Client: What are we starting from, and how does it sit on the target?

The target, a DUF6950 family protein from Alphaproteobacteria: MLSYGERVAIAQAAVNKYSGRPFEWGRADCVRLAAFVLREAGRPVSLTKAGAYSTATGALRALKRAGFSTLPEAVSAHGLVEIAPAAAWPGDLMLLPQEGEGTWGGALVVRLTNGRALGFIDGVGAILQPSALVTAWRLG

The starting minibinder, 67 residues long: MNKVYREFNRKMNKFFEKDFKKQDKADELLDKYIESPNISDEEIEEIFKKIMKEVFGDDGFEKMLAQ

Computed backbone of the complex, before any changes:
Amino acid sequence: MLSYGERVAIAQAAVNKYSGRPFEWGRADCVRLAAFVLREAGRPVSLTKAGAYSTATGALRALKRAGFSTLPEAVSAHGLVEIAPAAAWPGDLMLLPQEGEGTWGGALVVRLTNGRALGFIDGVGAILQPSALVTAWRLG
Amino acid sequence: MNKVYREFNRKMNKFFEKDFKKQDKADELLDKYIESPNISDEEIEEIFKKIMKEVFGDDGFEKMLAQ
Repeated sequence: MLSYGERVAIAQAAVNKYSGRPFEWGRADCVRLAAFVLREAGRPVSLTKAGAYSTATGALRALKRAGFSTLPEAVSAHGLVEIAPAAAWPGDLMLLPQEGEGTWGGALVVRLTNGRALGFIDGVGAILQPSALVTAWRLG
Repeated sequence: MNKVYREFNRKMNKFFEKDFKKQDKADELLDKYIESPNISDEEIEEIFKKIMKEVFGDDGFEKMLAQ
């Protein structure tokens, strides 16, 4: 079980790596952000079967190669317990609503202190105040 | 949650924390070398030794631990 202090440290490490960083498929995107947080928490996340990707279409194909249809499905398959967004602690993963007709299921962000989140908005990693959240997962 | 993995991953990320290019290369190598979430402590150590050698140099793992 992660202490609150460890959760805050993981969240801060994610901010340090991704805040202000331009979005890049396969290098700096919400999947990479989520994988970073999982690895910091001690989960040996395997992305070998997903392979490399550099486009939106490539990312979707990588998700399917890994055996998943949507991002929420992939997160839950890594053994994280789904929780209500209001119950999220710093470091927990949360899902923003899908914009448009995509099949992704939404965008992954990382809970910070004070009700804020780290995610990619307008092509860059940024700290944001989410207005709506679909679901969340306990980091550990 | 694997304690050995967590220790080495956190130390590696801290070691490279101001060098995004090295962090990204390390992430790429983690993608390549960790083929299953169910890996032994010995496999984890060998993977991190290999990554630190490829990203930093021959004594990379030892310097990471000594930081």

Consultant: All structures and effects here come from a prediction model, not from measurement, and real binding may differ. The binder's first helix lies along the target's Phe36 to Pro44. Its second helix offers acidic side chains to the target's Lys17, Arg21, Arg32 and Arg39, and the following loop meets the target's Ser46 and Thr48.

Client: What does N13A do? The binder's Asn13 rests on the target's Phe36 and hydrogen bonds to Glu40.

Consultant: It is expected to reduce affinity sharply, and no reliable pose emerges. Alanine is short and cannot make that side-chain hydrogen bond, which probably helps locate the first helix.

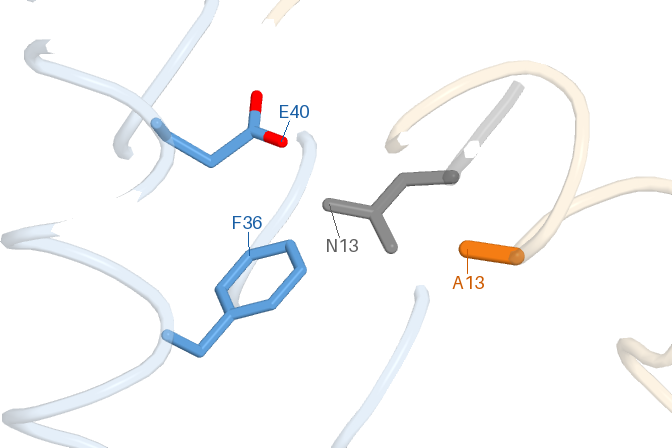
N13A beside the target's Phe36 and Glu40, with the old side chain gray, the new one orange and target residues blue. In every panel, a dashed line is a polar contact in that particular model; some don't hold up in repeat predictions, and the text doesn't count them.

Client: And N2D/F20K/Q23L/D31A? Asn2 shares a backbone hydrogen bond with the target's Gly42, Phe20 grazes Lys17 and Arg21, and Gln23 leans on Lys17. Asp31 pairs with the target's Arg32 and Arg39 and contacts Leu47 and Thr48.

Consultant: A large reduction in affinity is expected, with no dependable placement. Removing the charge of Asp31 and putting lysine near basic target residues are both plausible causes, but this candidate cannot separate them.

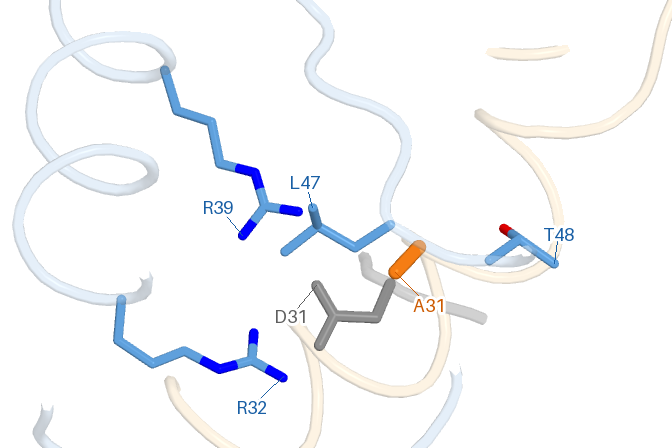
D31A, laid onto the earlier pose, with the target's Arg32, Arg39, Leu47 and Thr48.

Client: What about D31I alone, replacing that same arginine-pairing aspartate?

Consultant: This is expected to reduce affinity greatly. Ile31 lies against the target's Arg32 and Leu47 and keeps the backbone bond to Thr48, but forms no salt bridge. The binder's Asp27 picks up Arg39, apparently without compensating. Hydrophobic contact seems a poor substitute for charge here.

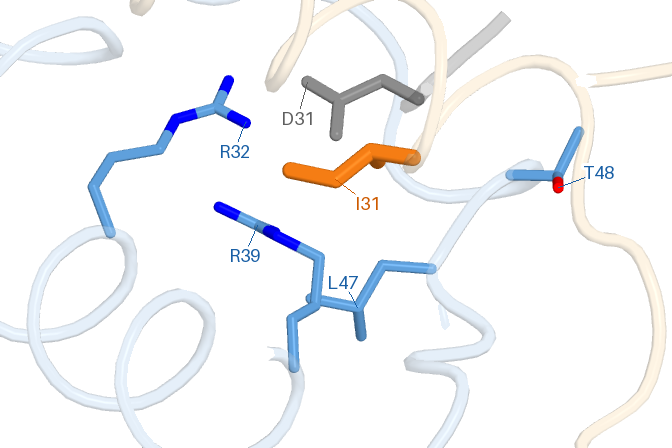
D31I with the target's Arg32, Arg39, Leu47 and Thr48.

Client: How does M1L/F20I fare? Met1 touches the target's Leu2, Ala41 and Arg43, while Phe20 only skims Lys17 and Arg21.

Consultant: The pair is expected to enhance affinity and becomes the running best. Leu1 keeps the target's Leu2 and Arg43 and trades Ala41 for Gly140, while Ile20 settles against Lys17 and Arg21. Long basic side chains have greasy stems that may suit isoleucine, though either mutation could supply the gain.

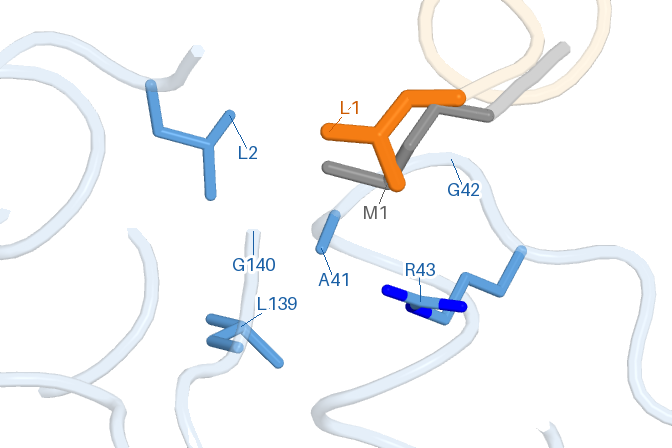
M1L near the target's Leu2, Ala41, Arg43 and Gly140.

Client: Consider L1V/Y5L/E28R/L30T. Leu1 sits as just described, Tyr5 covers the target's Arg39, Gly42, Arg43 and Pro44, Glu28 pairs with Arg27, and Leu30 touches Arg39.

Consultant: Affinity is expected to be much reduced, and the model cannot place the binder with confidence. Smaller side chains may leave gaps, and arginine at binder position 28 could repel the target's Arg27. The individual costs are unknown.

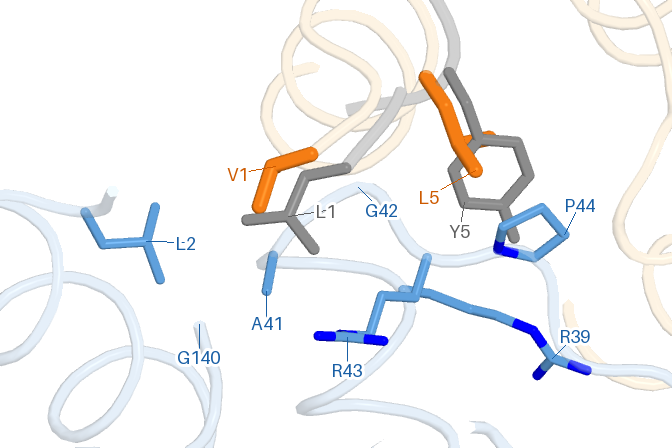
Y5L and L1V with the target's Leu2, Arg39, Gly42, Arg43 and Pro44.

Client: What of R10I/D24N/D27N/K32R? Arg10 and Lys32 only brush the target's Glu40 and Thr48, respectively. Asp24 pairs with its Lys17 and Arg21, and Asp27 with Lys17.

Consultant: Together they are expected to reduce affinity heavily, leaving no trustworthy pose. Asparagine keeps the shape of aspartate without the charge, so lost attraction to the basic patch is a reasonable suspect.

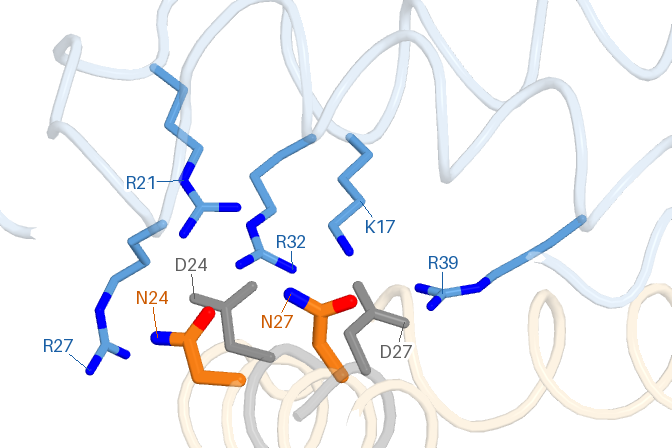
D27N and D24N, laid onto the earlier pose, near the target's Lys17, Arg21 and Arg39.

Client: And R10A/D27F, again replacing the light contact with the target's Glu40 and the salt bridge to Lys17?

Consultant: Expect a steep reduction in affinity. The binder shifts, with Phe27 against the target's Arg39 and Pro44 to Ser46, and Ala10 hardly engaged. The binder's Asn2 loses its backbone bond to Gly42. The new packing may come at the expense of the original fit.

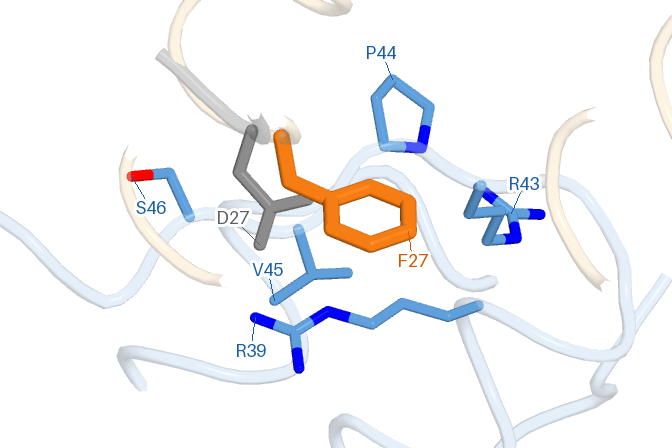
D27F, with the old binder laid onto the new pose, near the target's Arg39, Pro44, Val45 and Ser46.

Client: Glu35 makes only glancing contact with the target's Ser46 and Thr48. What happens with E35Y?

Consultant: It is expected to reduce affinity drastically, and no convincing complex forms. Such light contacts do not explain a loss that large.

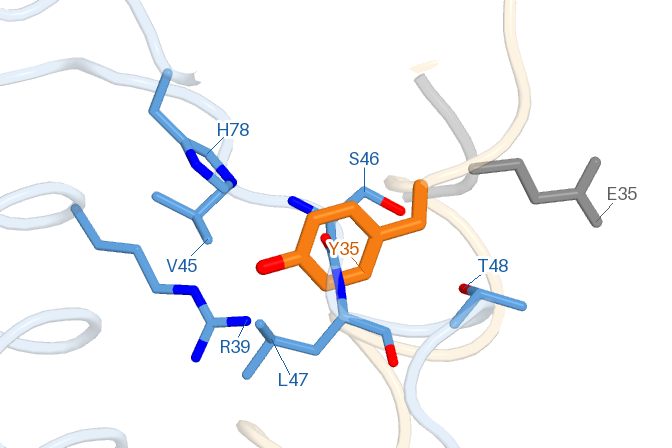
E35Y, laid onto the earlier pose, near the target's Ser46, Leu47 and Thr48.

Client: What about L30F, where leucine lies against the target's Arg39?

Consultant: Reduced affinity is expected. Phe30 still touches Arg39 but finds no new partner, and the binder's Ile20 loses contact with Lys17. The ring may nudge the second helix out of its preferred position.

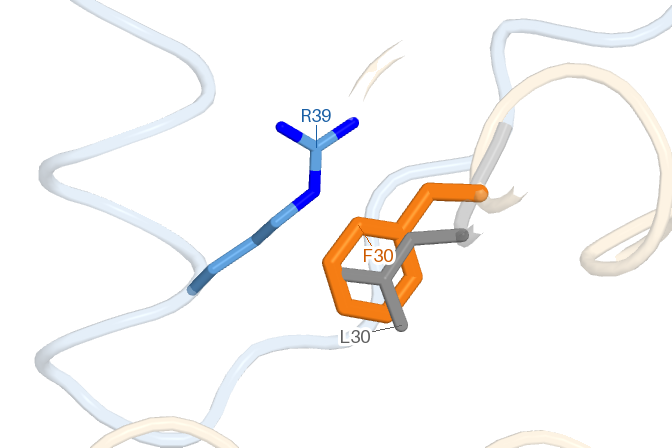
L30F beside the target's Arg39.

Client: How about N9Y? Asn9 rests on the target's Arg39 and hydrogen bonds to its backbone and to Glu40.

Consultant: This mutation is expected to enhance affinity, so it joins the running best. Tyr9 gives up those hydrogen bonds and spreads across the target's Phe36, Arg39 and Glu40. Covering that surface with a ring seems to be worth more. Meanwhile the binder's Asp31 loses its salt bridge to Arg32, keeps Arg39, and gains hydrogen bonds involving the backbone at Ser46 and Leu47.

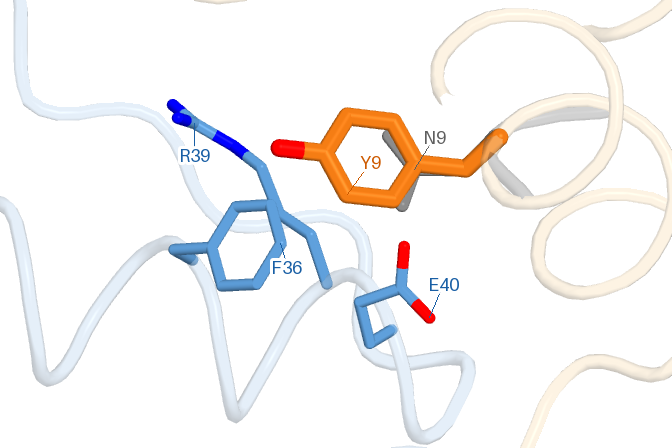
N9Y with the target's Phe36, Arg39 and Glu40.

Client: What follows from Y5N/R6H/D24H/D31Y? Tyr5 covers the target's Arg39 and Gly42 to Pro44, and Arg6 pairs with Glu6 and bonds to the Glu40 backbone. Asp24 holds Lys17 and Arg21, while Asp31 holds Arg39 and Ser46 to Thr48.

Consultant: A severe reduction in affinity is expected, with no settled pose. Charged partners and aromatic packing go together, so no single mutation can be blamed.

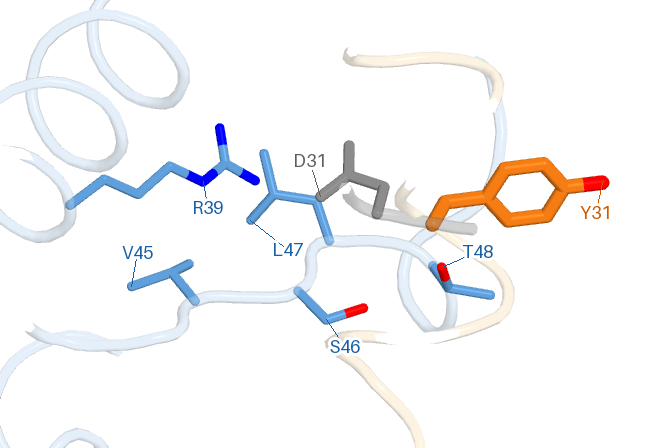
D31Y, laid onto the earlier pose, with the target's Arg39 and Ser46 to Thr48.

Client: And L1M/R6H/Y9N/I34V? Leu1 touches the target's Leu2, Arg43 and Gly140, Arg6 pairs with Glu6, Tyr9 covers Phe36, Arg39 and Glu40, and Ile34 meets Pro44 and Ser46.

Consultant: This set is expected to reduce affinity substantially. Met1 and Asn9 return to roughly their starting contacts, and Val34 stays on the target's Pro44. His6 keeps the bond to the Glu40 backbone but loses Glu6. That missing salt bridge and the missing tyrosine ring probably both contribute.

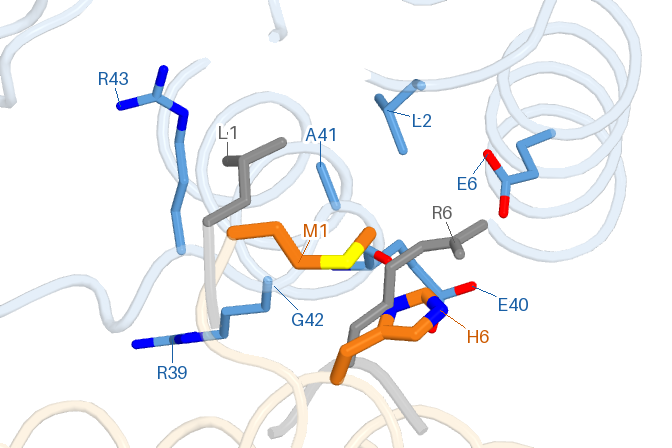
R6H and L1M with the target's Leu2, Glu6, Glu40, Ala41 and Gly42.

Client: What about V4K/Q23S/I34V/I39P? Val4 and Ile39 have no lasting target contact, Gln23 leans on the target's Lys17, and Ile34 meets Pro44 and Ser46.

Consultant: Enhanced affinity is expected, and all these mutations carry into the running best. Ser23 hydrogen bonds to the target's Lys17, Pro39 reaches Pro44, Val34 keeps the isoleucine's contacts, and Lys4 stays clear of the target. The binder's Arg10 also pairs with Glu40. The added contacts may explain the gain, but none is tested alone.

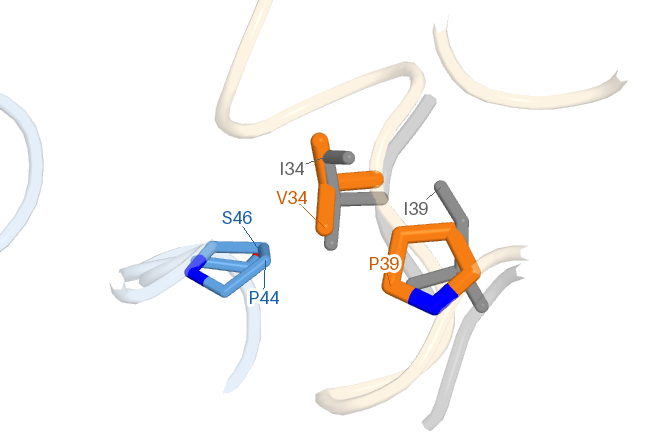
I34V and I39P with the target's Pro44 and Ser46.

Client: How does D24S do, given that Asp24 pairs with the target's Lys17 and Arg21?

Consultant: It is expected to reduce affinity by a wide margin. Ser24 hydrogen bonds to Arg21 but forms no salt bridge, and the binder's Asp31 loses its bonds to Ser46 and Leu47. Polarity alone seems insufficient where the target presents positive charge.

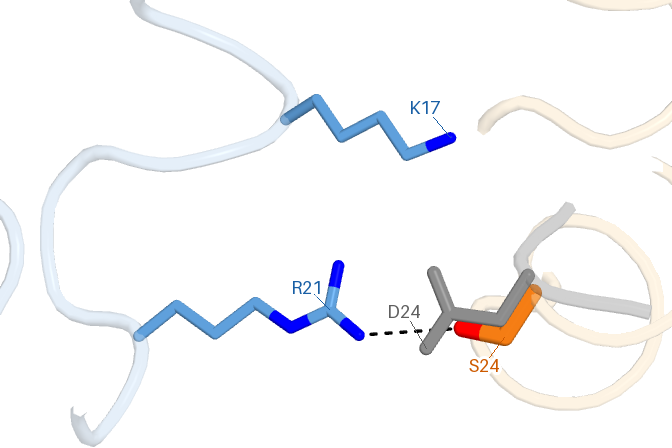
D24S with the target's Lys17 and Arg21.

Client: And D31L/S36M? Asp31 engages the target's Arg39 and Ser46 to Thr48, while Ser36 scarcely reaches Pro44.

Consultant: The expectation is greatly reduced affinity, and the binder's position is uncertain. That agrees with D31I, since leucine also lacks the charge, although Met36 may add a cost of its own.

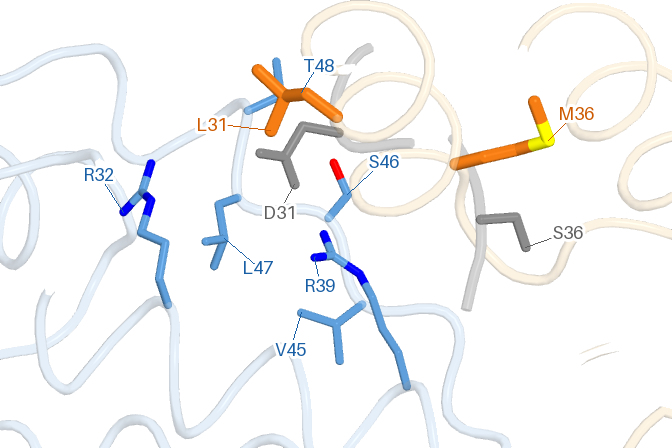
D31L and S36M, laid onto the earlier pose, near the target's Arg32, Arg39 and Ser46 to Thr48.

Client: What does Y9S/N13D do? Tyr9 covers the target's Phe36, Arg39 and Glu40, and Asn13 touches Phe36 and hydrogen bonds to Glu40.

Consultant: Affinity is expected to be strongly reduced. Ser9 hardly reaches the target, and Asp13 stays on Phe36 but brings negative charge close to Glu40. Lost packing and repulsion could each matter.

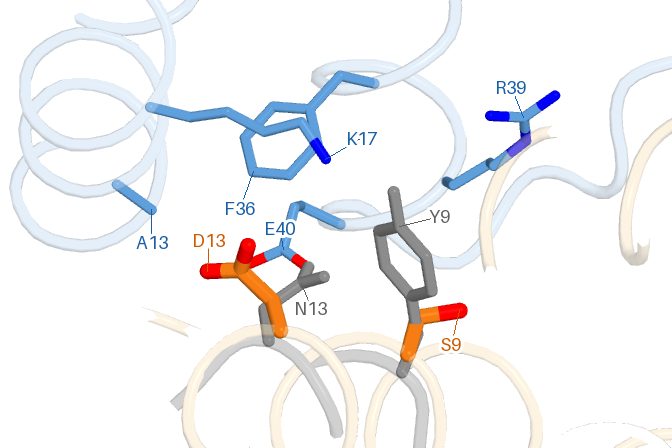
N13D and Y9S with the target's Phe36, Arg39 and Glu40.

Client: And Y5W/S23N/L30M/D31H? Tyr5 covers the target's Gly42 to Pro44 and, like Leu30, touches Arg39. Ser23 bonds to Lys17, and Asp31 pairs with Arg39.

Consultant: They are expected to reduce affinity markedly. The binder moves, and none of the new residues holds a stable contact. Losing the aspartate's charge may be enough, but the other mutations cloud the cause.

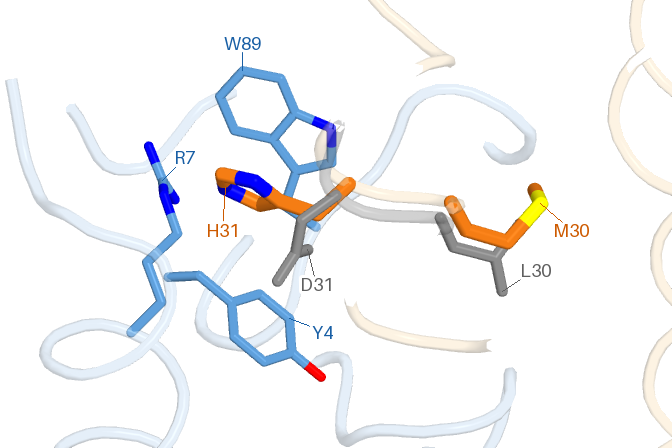
D31H and L30M, with the old binder laid onto the new pose, and the target's Tyr4, Arg7 and Trp89.

Client: Which design comes out best overall, and what does this target want?

Consultant: The best carries M1L/V4K/N9Y/F20I/Q23S/I34V/I39P. It has a confidently modelled interface and is expected to have much higher affinity than the start.

Its sequence: LNKKYREFYRKMNKFFEKDIKKSDKADELLDKYVESPNPSDEEIEEIFKKIMKEVFGDDGFEKMLAQ

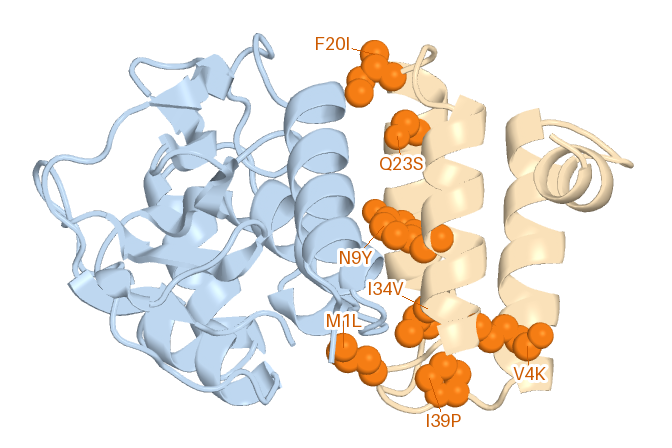
The final complex, with the target pale blue, the binder pale orange and side chains that differ from the start as orange spheres.

Consultant: The predictions favor aspartate at binder position 24, facing the target's Lys17 and Arg21, and at 31, facing Arg39. They also favor an aromatic ring at 9 and a neutral hydrogen-bonding side chain at 13, both over the target's Phe36 and Glu40. Single mutations support each of these.

Evidence from combined mutations is less certain. It favors keeping the binder's Tyr5 on the target's Gly42 to Pro44, Arg6 against Glu6, Arg10 near Glu40 and Asp27 against Lys17. Aliphatic side chains suit binder positions 1, 20 and 34, with serine at 23 and proline at 39.

The predictions argue against neutralizing the second helix's interface aspartates, placing an acid beside the target's Glu40, or introducing phenylalanine at binder position 30 or tyrosine at 35.